Designing an antibody against a DUF1573 domain-containing protein

A tyrosine lies on a strand of the target, sharing its site with arginines, lysines, polar side chains and an isoleucine. The target is a DUF1573 domain-containing protein from Flavobacteriales, possibly one domain of it, and the binder is an antibody Fv. All structures and outcomes here are model predictions, and experiments might show otherwise.

Target: MKKLLIVAGFALGIANVSAQQIGLASENVELGNVAVGSKTNAVMVIKNEGSKPLIIQKVQPSCGCTVPSFPTEPIAPGKTGEIKIQYAAGNVEGDFSKTVTIYSNDEKSPRKIFRVKGKTVK

Starting antibody: VH: QVQLVQSGAEVKKPGSSVKVSCKASGDTSNILDISWVRQAPGQGLEWMGGIILILNKANYAPKFQDTVTITADKSTNTVYMEMRSLRSEDTAVYYCASDGNEEGYGLALYPWGQGTLVTVSS VL: QSALTQPASVSGSPGQSITISCTGTSSDDRIMKEVSWYQQHPGKAPKLMIFDTSDRPSGVSNRFSGSKSGNTASLTISGLQVEDEADYYCSSLDESLDTFVFGGGTKLTVL

In silico complex, binder last:
């Protein structure tokens, strides 16, 4: 069932119909300059670009410095949801890039990655 | 914290199969992924495939797509790697490793099992 | 789809700093977004030293640092110690295939 798309054809049909498909507004969430020790809130907007409900199973940050929340209800086809993050900057100045991994029922991209980027300043 | 313990060494004949187990213990509720990596004697590390546990979805490096099957048994917190049609060049140490535990180290592999030596000889 | 290239060996004396490089192909930066580094002593499982290009896991000495410039990641070991003698591997996720890739490994000798 899941590797055969909905529509007619030899076994099933239309190769162009995607069931659940996660789309990101960007690969990155850019925070710009953030102060040492600060906490910064940001949002990654995601879209269900598929034809069936998109379900976010888990959002996993690369460190405790990035605290995510995500919608628990299915995202209907064509609709958007928000992954909200809070980034806690440490004491070390410089550029940073932290990965955030979205696990979903998108069969083609069950693991989708975006980055929280910026620069920690004095 | 998560610990990964693998099954013991095996000696196999060419053409046979091997099934190596990787049992997770500790705070296993947050294990997201298990990967399998092999290392032939005197050689480097080679990623074979992995399984996303919350989705029950395995993925394989192209070289191993046709000969390796990765499965999970959630009731025992155990992941299995089965390799079929063994050849002498499949002699190696086989490691399991987690990617994405509760704190997460991004997309890195941590922790690692102790390794399982599989020797294929006639 | 691109291999990660590491030098086969690097050497240094106790107290020195050394750098191990990891280069993807110049046209294929999708596998060089985040790089991990692993240390492996003979007969042991690999140990994670660096994740997300420059971050250290808990318990890893600050003598180990990671960076990236363009298509080349670097592992730098400062204050080199005899126990740092090991094999070192870089790794990255190929996001298009959802597969991990390892570099060929670098043998560090401490003289």
């Amino acid at each position: 069932m899941k590797k055969l798309l909905i529509v007619a054809g030899f076994a099933l049909g239309i190769a162009n119909v995607s069931a659940q498909q996660i789309g990101l507004a960007s690969e990155n969430v850019e925070l710009g300059n953030v102060a040492v020790g600060s906490k910064t809130n940001a949002v990654m907007v995601i879209k269900n670009e598929g034809s069936k409900p998109l379900i976010i199973q888990k959002v996993q940050p690369s460190c405790g410095c990035t605290v995510p929340s995500f919608p628990t209800e299915p995202i209907a086809p064509g609709k958007t949801g928000e992954i909200k993050i809070q980034y806690a900057a440490g004491n070390v100045e410089g550029d940073f890039s932290k990965t955030v991994t979205i696990y979903s029922n998108d069969e083609k991209s069950p693991r989708k990655i975006f980055r929280v980027k910026g620069k920690t300043v004095k | 914290q998560v610990q990964l313990v693998q099954s013991g060494a095996e000696v196999k004949k060419p053409g046979s199969s091997v099934k190596v187990s990787c049992k997770a213990s500790g705070d296993t509720s947050n294990i997201l992924d298990i990967s399998w990596v092999r290392q032939a004697p005197g050689q480097g590390l080679e990623w074979m495939g992995g399984i996303i546990l919350i989705l029950n979805k395995a993925n394989y490096a192209p070289k191993f797509q046709d000969t390796v099957t990765i499965t999970a048994d959630k009731s025992t917190n155990t992941v299995y790697m089965e390799m079929r049609s063994l050849r002498s060049e499949d002699t190696a140490v086989y490691y399991c490793a987690s990617d994405g535990n509760e704190e997460g180290y991004g997309l890195a592999l941590y922790p690692w099992g102790q390794g399982t030596l599989v020797t294929v000889s006639s | 789809q691109s291999a990660l290239t590491q030098p086969a060996s690097v050497s240094g004396s106790p107290g020195q700093s050394i750098t191990i490089s990891c280069t993807g192909t110049s046209s294929d930066d999708r596998i060089m977004k985040e790089v991990s580094w692993y240390q492996q002593h003979p007969g042991k499982a690999p140990k994670l030293m660096i994740f997300d290009t420059s971050d250290r896991p808990s318990g890893v000495s600050n003598r180990f640092s990671g960076s990236k410039s363009g298509n080349t990641a670097s592992l730098t070991i400062s204050g080199l110690q005899v126990e740092d003698e090991a094999d070192y591997y870089c790794s990255s996720l190929d996001e298009s295939l959802d597969t991990f890739v390892f570099g060929g490994g670098t043998k560090l000798t401490v003289l």

Numbering is sequential along each chain. Antibody residues are marked heavy or light, and unmarked residues belong to the target. Each candidate is built on and compared with the template, the best design so far.

1. Heavy L55Y replaces a leucine resting on target Q57 and P110, and heavy L107F replaces one resting on I113. The candidate ranks worse. The tyrosine hydrogen-bonds to Q57 and the S104 backbone, and the phenylalanine spreads onto T101 and R111, but heavy D33 and heavy I52 stop packing against Y103. The larger rings may gain contacts at their neighbours' expense.

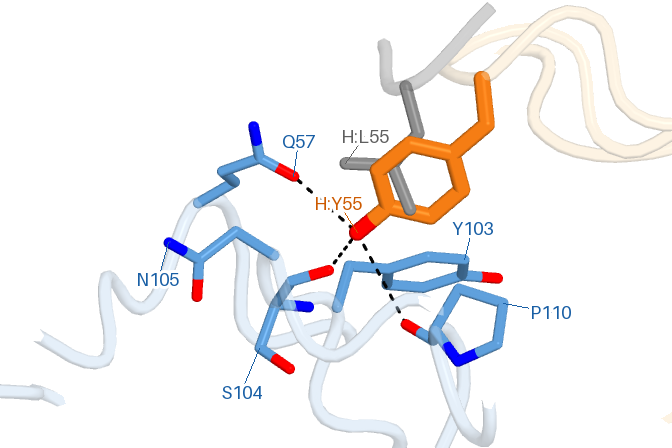
Heavy L55Y near Q57, Y103, S104 and P110, with the old side chain gray, the new one orange and target residues blue. Only one of the repeated predictions is pictured each time, with dashes for its possible hydrogen bonds; the text goes by what most predictions agree on, which may be fewer bonds.

2. Heavy I52W enlarges a residue touching Y103, P110 and R111, while light E34W replaces a glutamate paired with R115. Predicted binding is weaker. The light tryptophan lies across T99, I113 and R115, but the heavy one keeps only P110. Lost packing or the lost charge could be responsible, although light D52 now pairs with R115.

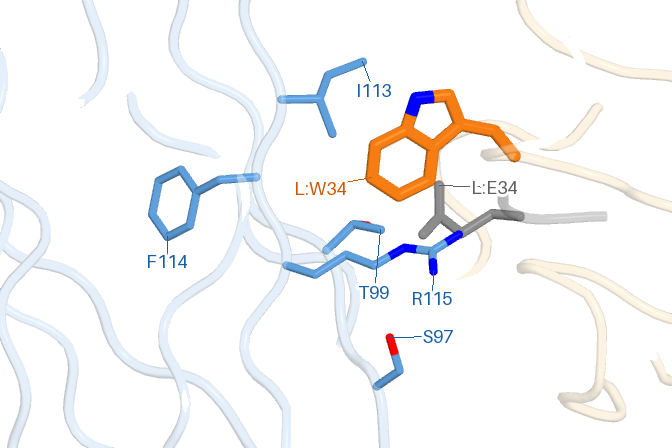
Light E34W near T99, I113 and R115.

3. Heavy G104N adds a side chain where glycine skims Q60 through C63, and light D55L removes a salt bridge to K98. The ranking hardly moves. The asparagine hydrogen-bonds to Q60 as the heavy N101 backbone lets go of it, suggesting an even trade. The K98 bridge may contribute little.

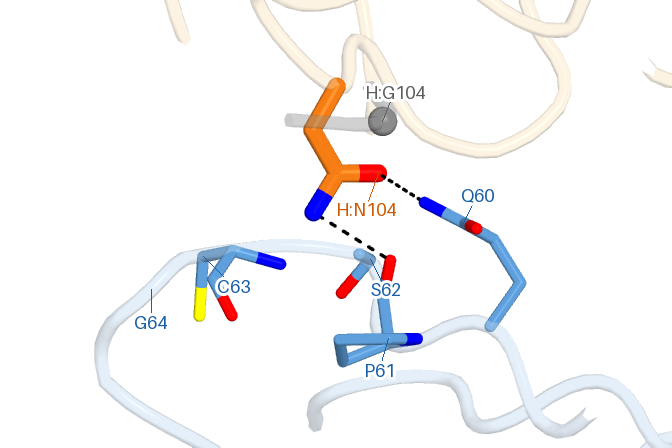
Heavy G104N near Q60, P61 and S62.

4. Heavy L55Y, beside Q57 and P110, returns with heavy N101Y, at a position whose backbone bonds to Q60. By the score, the candidate is level with the template. Heavy Y55 lies against Q57 and S104, and heavy Y101 only grazes Q60. This tolerance casts suspicion on heavy L107F in candidate 1, without isolating it.

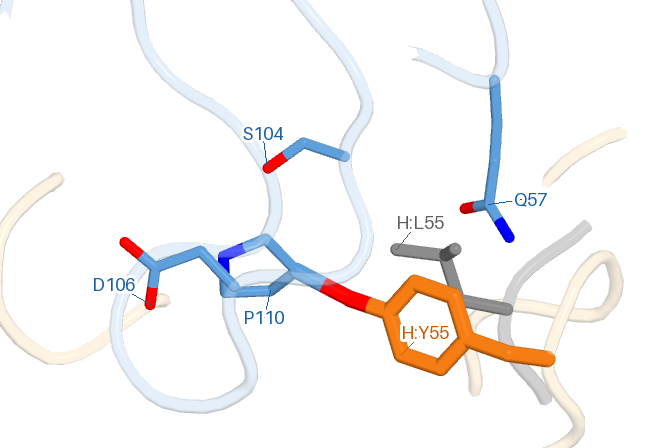
Heavy L55Y near Q57, S104 and P110.

5. Light F51G removes a framework ring that brushes S62, and light D55N neutralizes the partner of K98. Predicted binding is about the same. Neither new residue holds a contact, and light D52 loses its hydrogen bonds to S62 and T99, so this part of the interface appears forgiving.

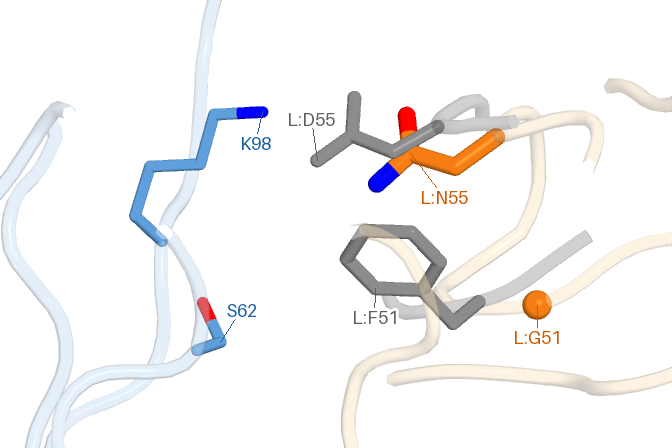
Light D55N and light F51G with S62 and K98.

6. In the third heavy-chain binding loop, heavy G106S alters a glycine just reaching S62 and T99, and heavy L107G removes the leucine on I113. The result is inferior by the score. The serine hydrogen-bonds to T101, but the new glycine has no stable contact. A polar bond probably cannot repay the lost hydrophobic packing.

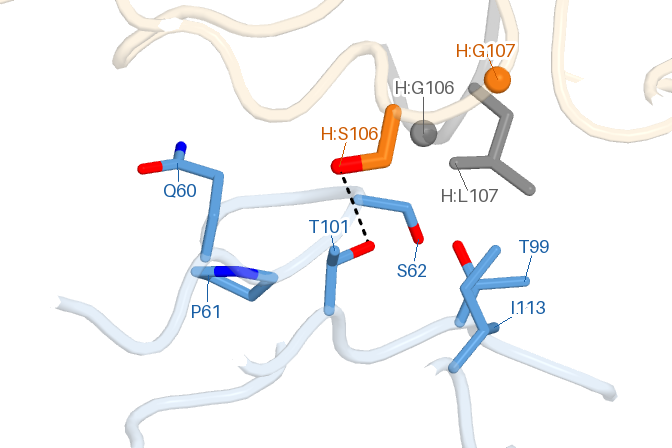
Heavy G106S and heavy L107G near S62, T99, T101 and I113.

7. Heavy I52L shifts the branch point of the side chain on Y103, P110 and R111, and light D98L replaces an aspartate paired with R111. This candidate is predicted to bind more weakly. Heavy L52 keeps Y103 and P110 but leaves R111, which light L98 scarcely reaches. Both mutations loosen the hold on one arginine, a plausible shared cause.

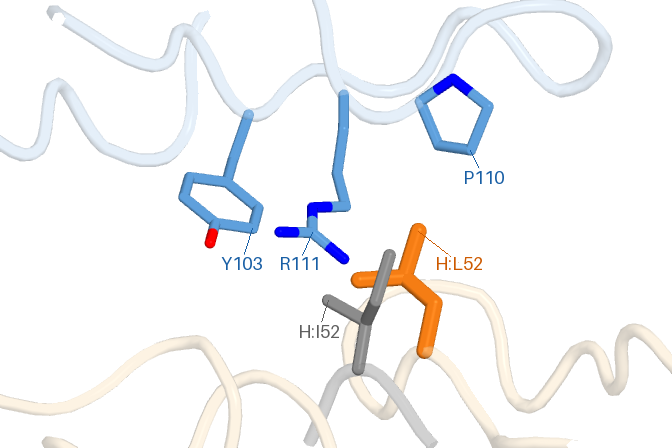
Heavy I52L near Y103, P110 and R111.

8. Heavy K57M changes a lysine lying on P110, and light E95W changes a glutamate that touches I113 and pairs with R115. The candidate ranks alongside the template. Methionine contacts E107 and P110, while tryptophan covers I113, F114 and R115. Broader packing may offset the missing salt bridge.

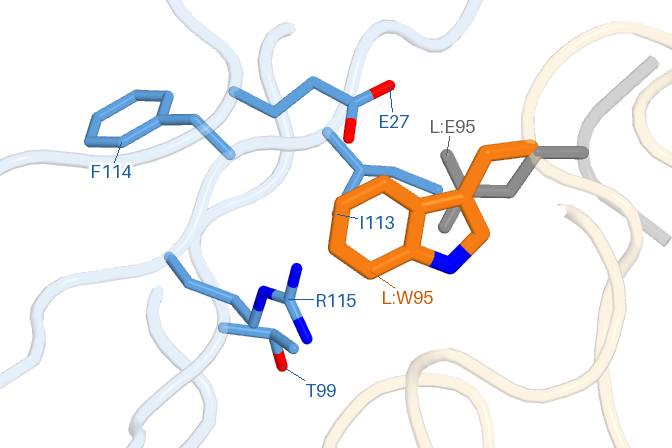
Light E95W near I113, F114 and R115.

9. Heavy E103T alters a residue with no lasting target contact, and light D98E lengthens an acid paired with R111. There is little change by the score. The threonine stays out of contact and the glutamate keeps the salt bridge, so either acid seems to serve R111.

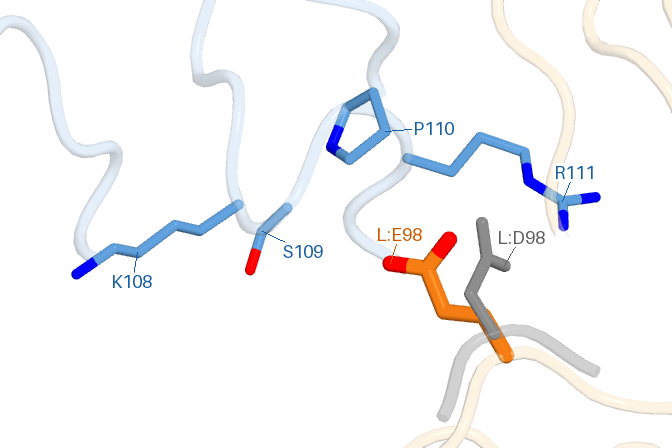
Light D98E near P110 and R111.

10. Heavy D99T removes another acid paired with R111, and heavy Y105P replaces a tyrosine at the fringe of S62. Predicted binding is essentially unchanged. Both new residues only skim the target. R111 still has heavy D33 and light D98, which may make this bridge redundant.

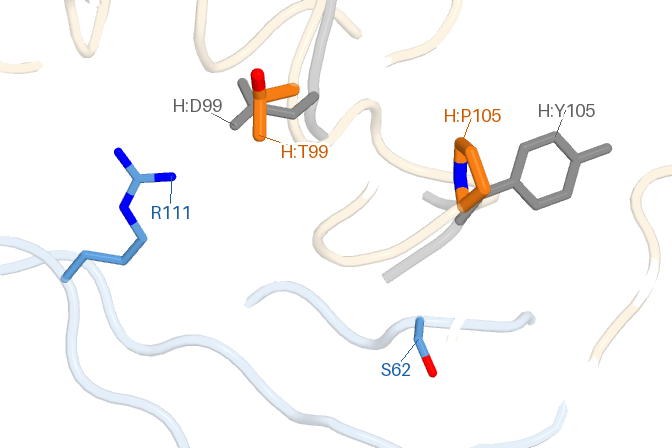
Heavy D99T and heavy Y105P with S62 and R111.

11. Light D55E extends the acid paired with K98, and light T99Q changes a residue without a stable contact. The candidate ranks better and becomes the template, carrying both mutations forward. The K98 bridge persists and the glutamine stays free. Elsewhere, light D98 settles against R111 and heavy N101 trades its backbone bond to Q60 for packing, while some other packing is lost. These small shifts do not clearly explain the gain.

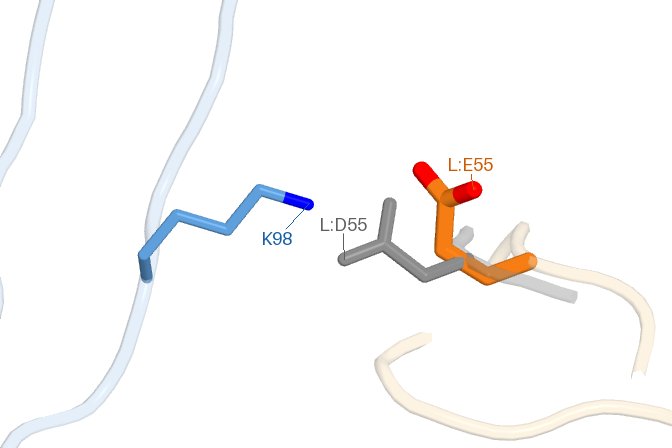
Light D55E with K98.

12. Heavy N30E puts an acid where asparagine grazes K58, and light E95L replaces the glutamate on I113 and R115. The candidate is far inferior by the score. Leucine retains only I113, heavy E30 finds no partner, and light D98 stops packing against R111. Losing R115 contact without the broad cover tryptophan gave may matter, but heavy N30E could also be responsible.

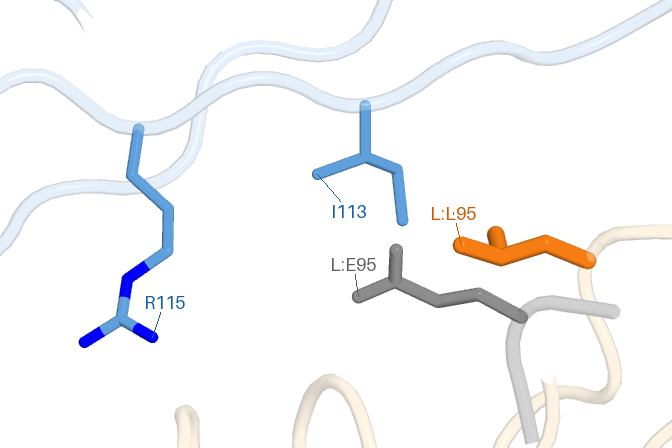
Light E95L near I113 and R115.

13. Heavy Y105N replaces the tyrosine near S62, and light E95R reverses the charge beside I113 and R115. The ranking stays about the same. The arginine sits close to the like-charged R115, but the asparagine hydrogen-bonds to S62 and T99, and light D52 pairs with R115. These gains may balance the repulsion, or light E95 may matter less than candidate 12 suggests.

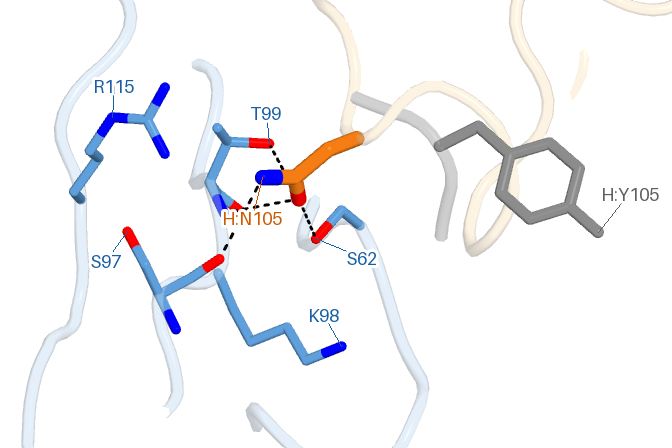
Heavy Y105N near S62, T99 and R115, with the old binder laid onto the new pose.

14. Heavy L32K puts a positive charge in place of a leucine against K58, Q60 and Y103, and light L93E replaces one that just reaches R111 and I113. Predicted binding is far weaker. The antibody shifts on the target, the lysine leaves Y103 and lies near K58, and the glutamate holds no contact. Repulsion between the lysines is a likely contributor, though the light mutation may share the blame.

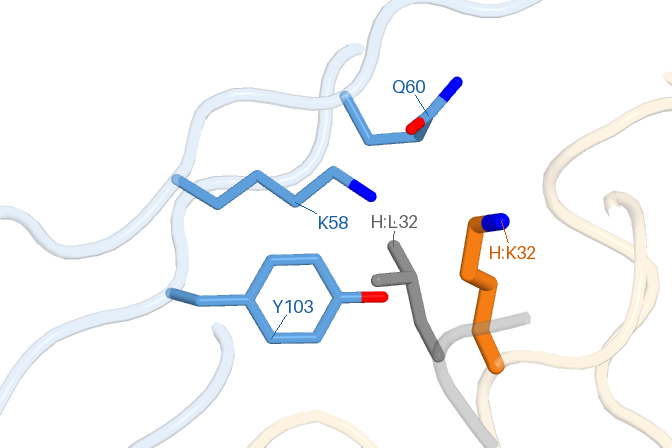
Heavy L32K near K58, Q60 and Y103.

15. Heavy S29F changes a serine with no regular contact, and heavy L32N replaces the same leucine on K58, Q60 and Y103. The candidate is predicted to bind more tightly, and both mutations enter the template. The asparagine hydrogen-bonds to K58 and Q60 while still touching Y103, and the heavy F29 backbone also bonds to K58. A neutral amide seems to suit this polar patch, although neither mutation is tested alone.

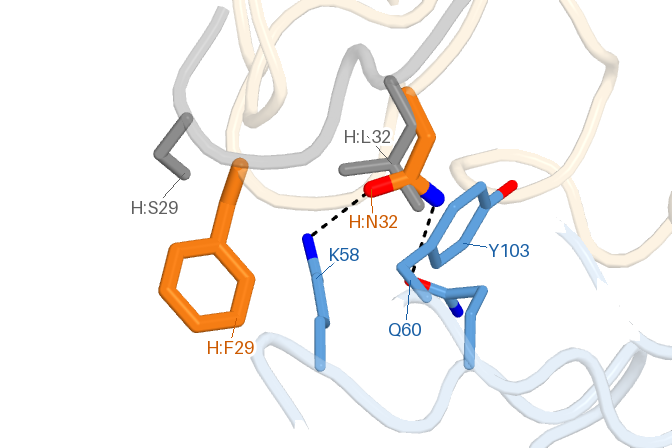
Heavy L32N and heavy S29F near K58, Q60 and Y103.

16. Heavy N101D charges a residue resting on Q60, and light E55D restores the original aspartate where the glutamate no longer holds K98. This pair ranks worse. Heavy D101 loses Q60, and light D55 only brushes K98. Heavy F29 also loses its bond to K58, and heavy I52 slips off R111, so the cost may be spread across the interface.

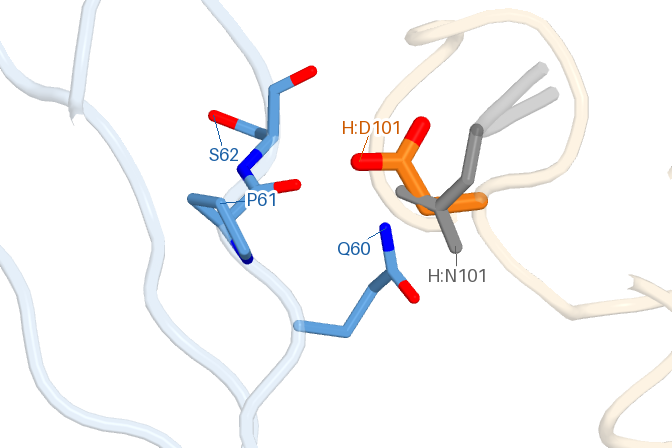
Heavy N101D near Q60, P61 and S62.

17. Heavy N30M alters a residue skimming K58 and Q60, and heavy D33F replaces an aspartate that hydrogen-bonds to Y103 and pairs with R111. By the score, the candidate is inferior. The methionine makes little contact, and the phenylalanine leans on R111 but can supply neither polar interaction, the likelier source of the loss.

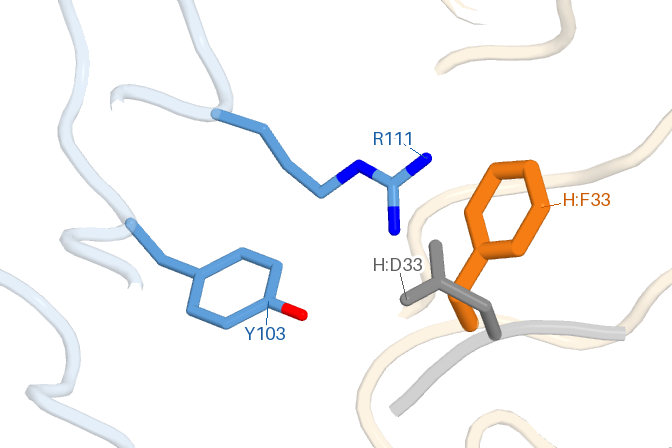
Heavy D33F near Y103 and R111.

The best design is candidate 15, which carries heavy S29F, heavy L32N, light D55E and light T99Q. It ranks better than the starting antibody, and its interface is predicted with confidence.

Final antibody: VH: QVQLVQSGAEVKKPGSSVKVSCKASGDTFNINDISWVRQAPGQGLEWMGGIILILNKANYAPKFQDTVTITADKSTNTVYMEMRSLRSEDTAVYYCASDGNEEGYGLALYPWGQGTLVTVSS VL: QSALTQPASVSGSPGQSITISCTGTSSDDRIMKEVSWYQQHPGKAPKLMIFDTSERPSGVSNRFSGSKSGNTASLTISGLQVEDEADYYCSSLDESLDQFVFGGGTKLTVL

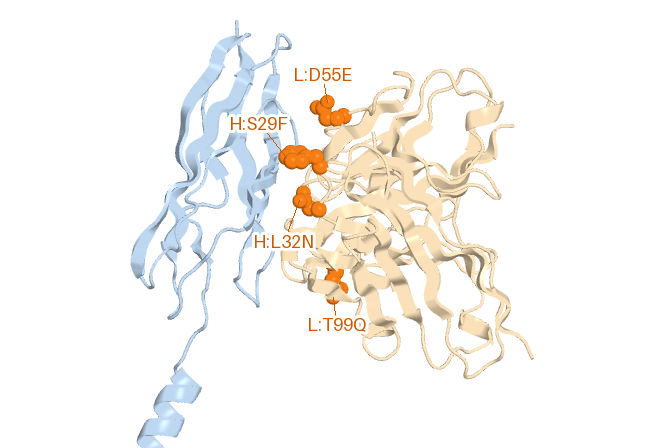
The final complex, with the target pale blue, the binder pale orange and side chains that differ from the start as orange spheres.

Because the mutations come in pairs, lessons about single positions remain inferences. The predictions favor a neutral hydrogen-bonding side chain at heavy 32, facing K58 and Q60, with backbone support from heavy 29. They favor aliphatic packing, with isoleucine at heavy 52 against Y103, P110 and R111, and leucine at heavy 107 against I113. Acids at heavy 33 and light 98 suit R111, and those at light 34 and light 95 suit R115, although light 95 tolerates replacement when other contacts form. Glutamate at light 55 accompanies a gain for unclear reasons, while heavy 99 and heavy 103 to 105 accept change.

The predictions weigh against a positive charge beside K58, aromatic rings at heavy 33, 52 or 107, stripping the side chain from heavy 107, and trading the acids at light 95 or 98 for leucine. They favor adding polar bonds while keeping the antibody's hold on Y103, R111 and I113.